Target, a Rieske domain-containing protein from the Terrabacteria group: MYMSVSRSTYRHRLSSEDVRKTRILITKDAWKLFPGPGERVALRIGARRFDAEIKSERCACVPPEHEHYHLICPALKGQSGFKNGALVVIAKDSDGGYRFVEERG

Starting minibinder: QYYSDMSLKELIKKAEKIFKGKNKVAEKVIKEAKKKDLEEARDFLIRLLAFHNAGEEESYPDVLKNIKQ

In silico complex, binder last:
Amino acid sequence: MYMSVSRSTYRHRLSSEDVRKTRILITKDAWKLFPGPGERVALRIGARRFDAEIKSERCACVPPEHEHYHLICPALKGQSGFKNGALVVIAKDSDGGYRFVEERG
Amino acid sequence: QYYSDMSLKELIKKAEKIFKGKNKVAEKVIKEAKKKDLEEARDFLIRLLAFHNAGEEESYPDVLKNIKQ
Repeated sequence: MYMSVSRSTYRHRLSSEDVRKTRILITKDAWKLFPGPGERVALRIGARRFDAEIKSERCACVPPEHEHYHLICPALKGQSGFKNGALVVIAKDSDGGYRFVEERG
Repeated sequence: QYYSDMSLKELIKKAEKIFKGKNKVAEKVIKEAKKKDLEEARDFLIRLLAFHNAGEEESYPDVLKNIKQ
């Protein structure tokens, strides 16, 4: 059985909505790896470090009403691994920051 | 091919080809991964390989720290 979250990583297949809105959905099983909504985190993409933010959004398009958490980082736009259908890893570092990579070899 | 599509055996073979004799920290990650259950071993090897592909050698000590916890 494949698991999307471990003690320090979140694995996620990017959707068209993630890419279009330049954000990464954080599923409920991964909420514990991230701070609460409104908090800012560091996201490393390659050798560079960027500011990112955790935001919540209430969704009523499918009852019952529920919340979505997102990692918002404008610097994701144009990154090679940030495309619809890409499988990505967001790994939490020991200093509390995060790293973004595509799982491709 | 995405790393998550590879078996544990394939992940180990790929990681050893890249790192054996070339990076002591990464070699230790591989050694520790072989001690873990299937899913944990795959998780840490996939992280190591993805970071290698991204040129992020500075991340390897953190991977080693995390796998030893």

All structures and binding effects here are computed, not measured.

Q: Trial 1 swaps R to V at position 47, in helix 3 of a binder that starts without a reliable pose. Is it worth it?

A: Probably, yes. A large gain in binding is predicted, making this the reference, the design that subsequent swaps build on. V47 grazes target V5, T9 and V89. A small nonpolar side chain likely suits this patch better than a long, positive one.

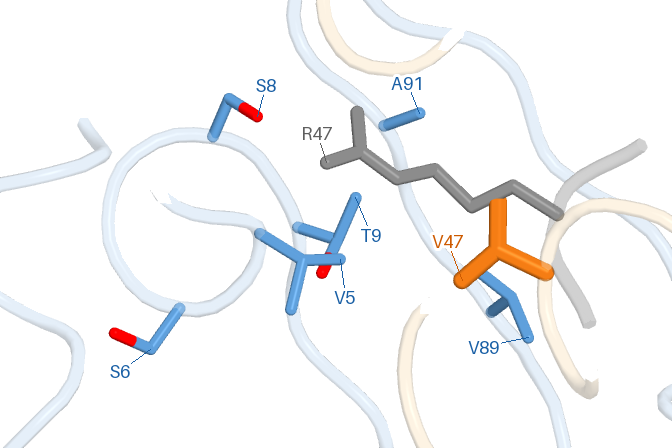
R to V at position 47, with the old side chain gray, the new orange, and target residues including V5, T9 and V89 blue. Dashes in these pictures mark polar contacts in a single prediction; the text goes by what most predictions agree on, which may be fewer bonds.

Q: Trial 2 swaps Q to M at position 1, a loop residue skimming target R104 and G105. Would you keep it or drop it?

A: Either way; predicted binding hardly moves, and the reference stays. Methionine makes the same glancing contacts, which may be why it matters little. The pose shifts, pairing binder E40 with target R7 but costing binder Y3 hydrogen bonds.

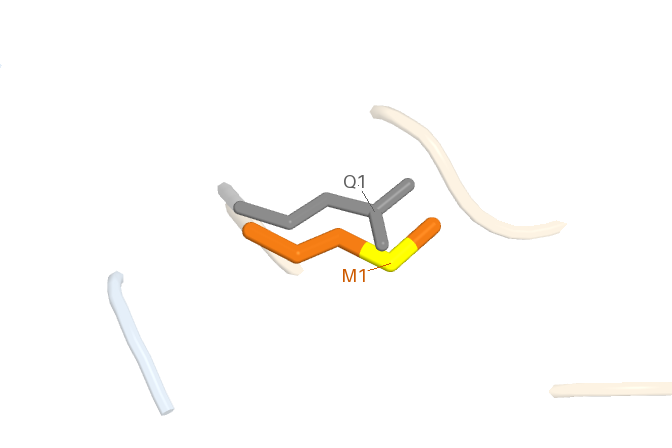
Q to M at position 1, with no target residue close enough to draw.

Q: Trial 3 swaps Y to Q at position 2 and V to F at position 47. The loop tyrosine lies against target A86, L87 and E102 through R104, hydrogen-bonding to E102; the valine grazes V5, T9 and V89. Upgrade or downgrade?

A: A large predicted downgrade, with no reliable pose. Lost aromatic packing at 2 or crowding at 47 could be responsible.

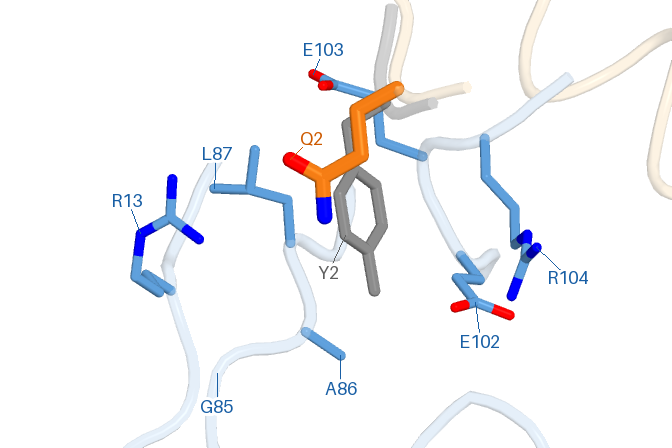
Y to Q at position 2, with target A86, L87 and E102.

Q: Trial 4 swaps Y to R at position 2 and E to R at position 56. The tyrosine sits by target L87 and E102; the loop glutamate forms a salt bridge with target R44. Does this reduce binding?

A: Yes, a sharp reduction is predicted, and no dependable pose emerges. The new arginines may be repelled by the target's own, besides forfeiting the old contacts.

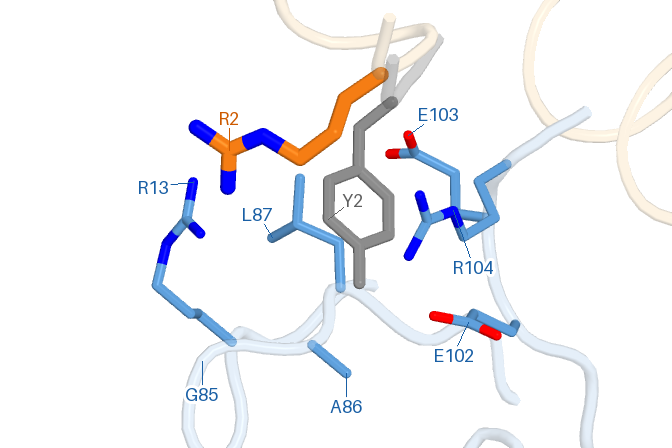
Y to R at position 2, overlaid on the earlier pose, with target R13, L87 and R104.

Q: Trial 5 swaps D to P at position 43, in helix 3. The aspartate rests on target V5 and pairs with R11. Does the variant bind more tightly than the reference?

A: No; predicted binding is weaker. Proline only brushes those residues. It cannot form the salt bridge and may also distort the helix.

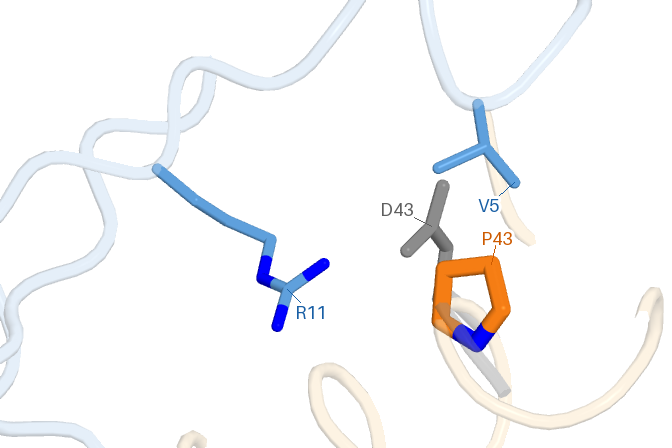
D to P at position 43, with target V5 and R11.

Q: Trial 6 swaps F to D at position 44 and A to E at position 54, helix 3 residues resting on target V5 and V101 respectively. Does the binder bind better?

A: No, it is predicted to bind about the same, so the reference stays. Binder D44 and E40 form salt bridges with target R7, while E54 only grazes target G46 and V101. New charge pairing may offset lost packing.

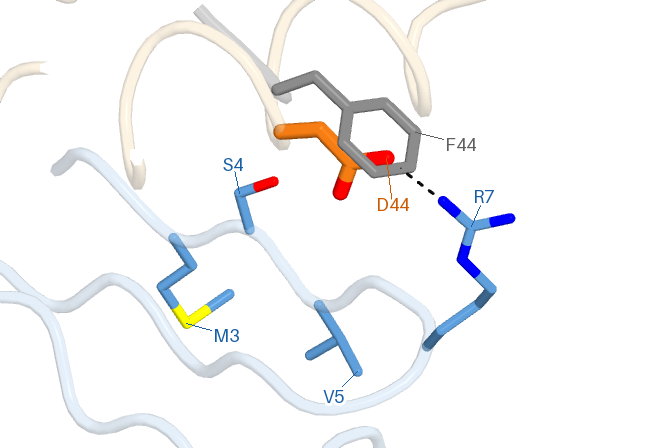
F to D at position 44, with target V5 and R7.

Q: Trial 7 swaps I to T at position 46 and E to Y at position 56. The helix 3 isoleucine leans on target R11 and E103; the glutamate pairs with target R44. Is it worth it?

A: Probably, yes. A gain is predicted, and this becomes the reference. In a shifted pose, T46 hydrogen-bonds to target R11 and still touches E103. Y56 hydrogen-bonds to the target backbone at R44, G46 and F100 and lies against G46 and R99. These bonds plausibly outweigh the lost salt bridge, though neither swap is isolated.

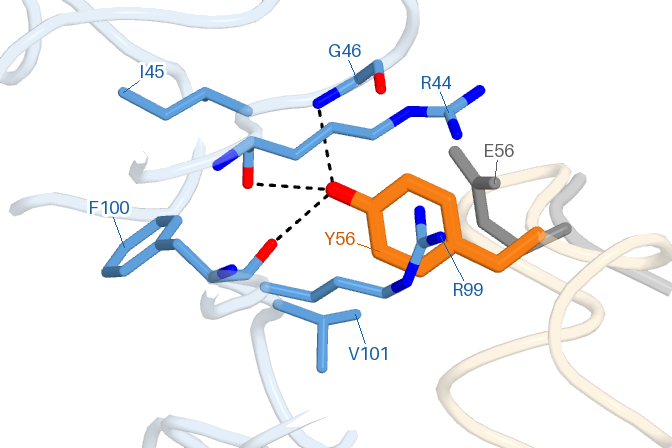
E to Y at position 56, with target R44, G46, R99 and F100.

Q: Trial 8 swaps L to I at position 8, E to K at position 32 and R to K at position 42, in helices 1, 2 and 3. Only R42 steadily touches the target, hydrogen-bonding to its M1 backbone. Keep or drop?

A: Drop it; predicted binding suffers badly. The pose shifts and K32 meets target M1, but K42 loses contact and binder D43 loses its backbone hydrogen bond to target R11. These losses may contribute, or isoleucine, still off the interface, may disturb the fold.

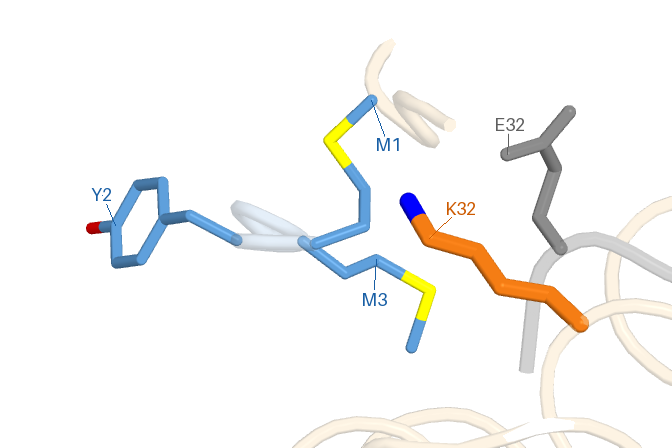
E to K at position 32, with the old binder overlaid on the new pose beside target M1, Y2 and M3.

Q: Trial 9 swaps E to Q at position 39, D to N at position 43 and E to D at position 58. In helix 3, E39 skims target M1 and M3, while D43 touches M3 and pairs with R11. In helix 4, E58 pairs with target R99. Upgrade or downgrade?

A: A steep predicted downgrade. Q39 rests on target M3, D58 switches to target R44, and N43 hydrogen-bonds to target R11 without a salt bridge. Binder Y3 and S4 lose hydrogen bonds to target E103. As with proline, the missing charge at 43 is a plausible cause.

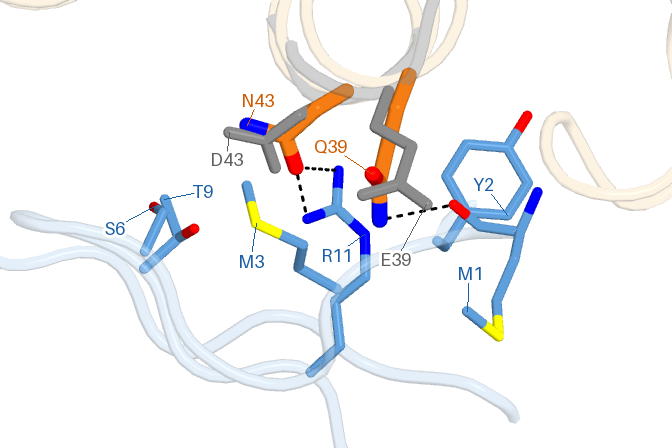
D to N at position 43 and E to Q at position 39, with target M3 and R11.

Q: Trial 10 swaps E to Q at position 40, D to F at position 43 and D to Q at position 62. E40 grazes target M3, D43 pairs with target R11, and D62, in helix 4, hydrogen-bonds to target S94. Does this reduce binding?

A: Yes, predicted binding falls greatly, leaving no trustworthy pose. This again fits a need for negative charge at 43, though the other swaps may contribute.

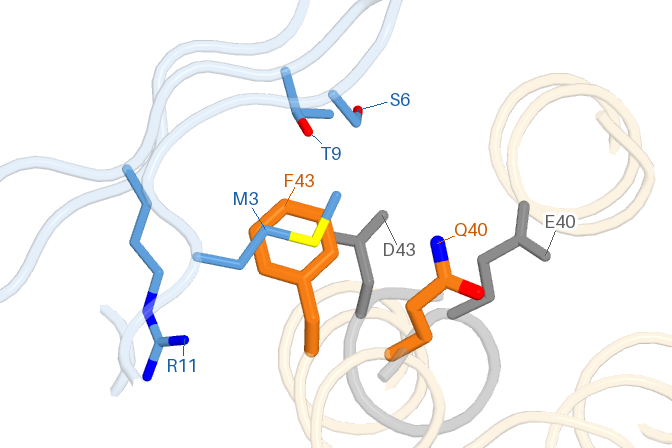
D to F at position 43 and E to Q at position 40, with target M3, S6 and R11.

Q: Trial 11 swaps Q to M at position 1, E to K at position 27 and V to I at position 63. Q1 skims target R104; the others, in helices 2 and 4, make no lasting target contact. Does the variant bind more tightly?

A: Yes, tighter binding is predicted, and it becomes the reference. Methionine still only skims R104 and the others stay off the interface, so the contacts do not explain the gain.

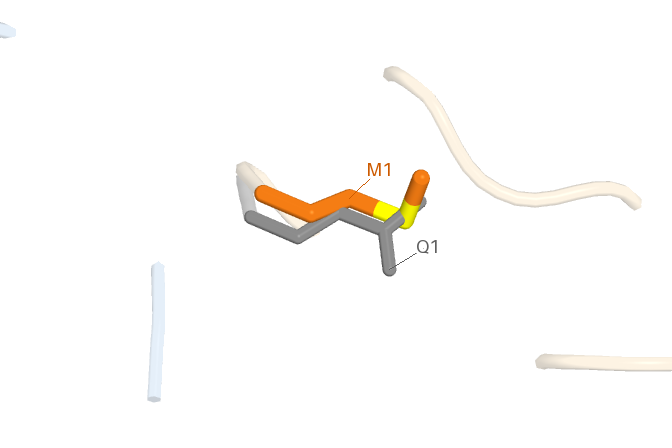
Q to M at position 1, with no target residue near enough to show.

Q: Trial 12 swaps Y to S at position 2 and Y to E at position 56. The first tyrosine hydrogen-bonds to target L87 and E102, the second to target R44, G46 and F100. Does the binder bind better?

A: No, it is predicted to bind far worse, without a reliable pose. Neither replacement is likely to reproduce tyrosine's combination of broad packing and hydrogen bonding.

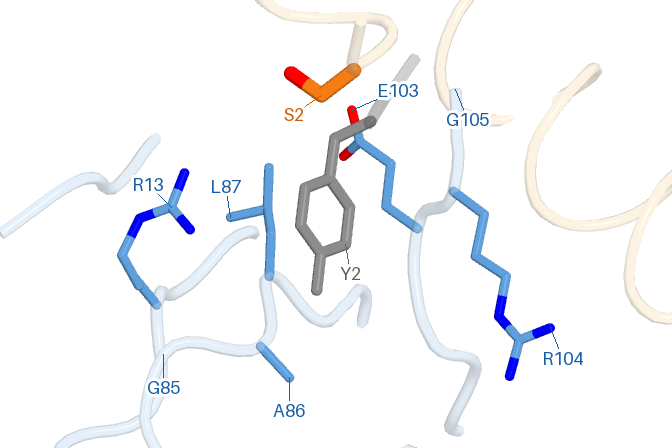
Y to S at position 2, with target A86, L87 and E103.

Q: Trial 13 swaps Y to F at position 2, A to L at position 50 and Y to E at position 56. The tyrosines make the bonds just described, and A50, in helix 3, sits against target V101. Is it worth it?

A: Probably not; binding is predicted to fall steeply, and the pose is uncertain. Phenylalanine keeps the ring but lacks the hydroxyl, though the other swaps could account for the loss.

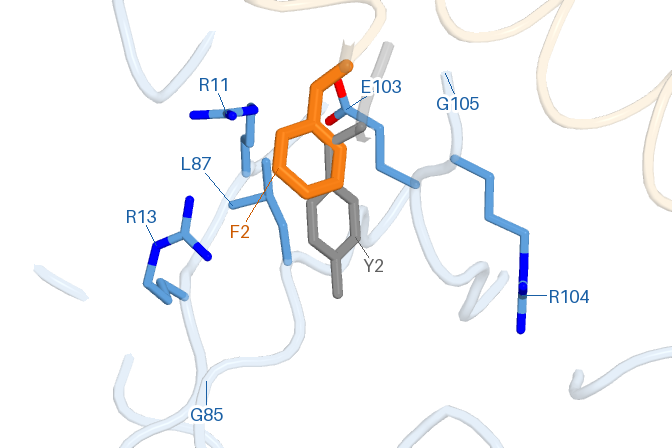
Y to F at position 2, with target L87, E103 and R104.

Q: Trial 14 swaps only A to L at position 50, beside target V101, and Y to E at position 56, beside target G46 and R99. Keep or drop?

A: Drop it; predicted binding suffers greatly, with no dependable pose even with binder Y2 intact. Glutamate at 56 allowed a pose in an earlier reference, so leucine crowding V101 may compound the loss of tyrosine.

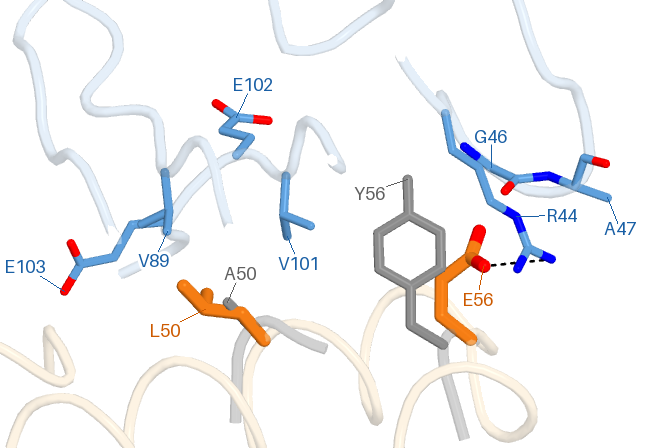
Y to E at position 56 and A to L at position 50, with target R44, G46 and V101.

Q: Trial 15 swaps M to Q at position 1, which grazes target R104, and L to I at position 8, which lies off the interface. Upgrade or downgrade?

A: A large predicted downgrade. Contacts explain little: those at both positions are unchanged, although binder D43 loses a hydrogen bond to target S6. Position 1 was neutral in trial 2, and I8 also appeared in trial 8, so suspicion falls on isoleucine, whose branching near the backbone may unsettle helix 1.

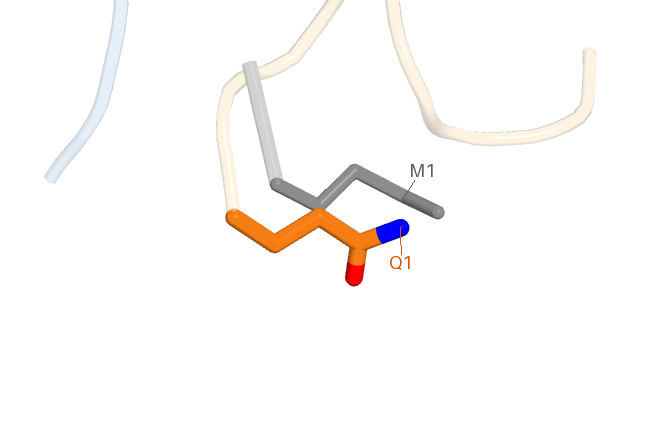
M to Q at position 1, with no target residue within drawing range.

Q: Trial 16 swaps Y to S at position 2, L to N at position 38 and Y to G at position 56. The tyrosines lie against target L87 and R99 respectively; L38, in helix 3, has no consistent target contact. Does this reduce binding?

A: Yes, a severe reduction is predicted, with no reliable pose. Losing both rings probably matters, as in trial 12, and asparagine may weaken the helix.

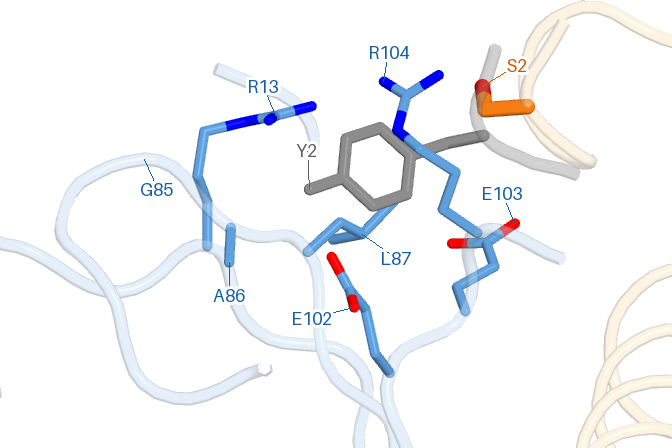
Y to S at position 2, with target A86, L87 and E102.

The best design comes from trial 11 and is predicted to bind far better than the start. It carries the new residues M1, K27, T46, V47, Y56 and I63: MYYSDMSLKELIKKAEKIFKGKNKVAKKVIKEAKKKDLEEARDFLTVLLAFHNAGYEESYPDILKNIKQ

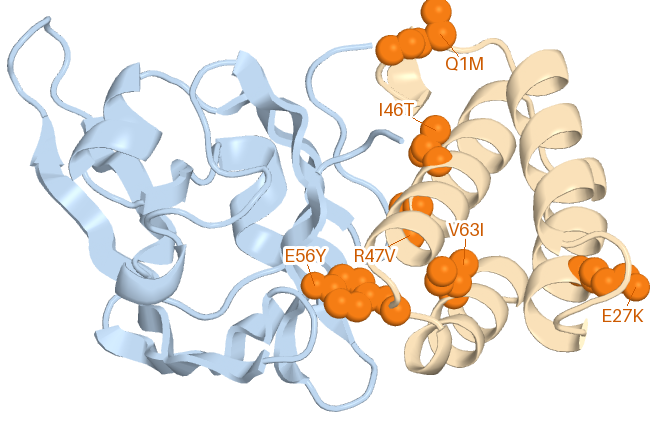
The final complex, with the target pale blue, the binder pale orange and side chains that differ from the start as orange spheres.

The predictions favor a binder with tyrosines at positions 2 and 56, combining ring packing with hydrogen bonds to the target backbone. Along helix 3, they favor aspartate at 43 and threonine at 46 facing target R11, and small nonpolar residues at 47 and 50. Of these positions, only 43 and 47 are tested alone, so the other preferences are less certain.

The modelled interface also draws on binder Y3 and S4, which hydrogen-bond to target E103, and on aromatic F51, which covers target A91, R99 and V101. In helix 4, acidic E58 pairs with target R44 and R99, and D62 hydrogen-bonds to target S94.

The predictions disfavor arginine at 47, and designs that remove the tyrosines, neutralize 43 or add bulk at 47 or 50. They also suggest keeping leucine at 8, even though it makes no steady contact with the target.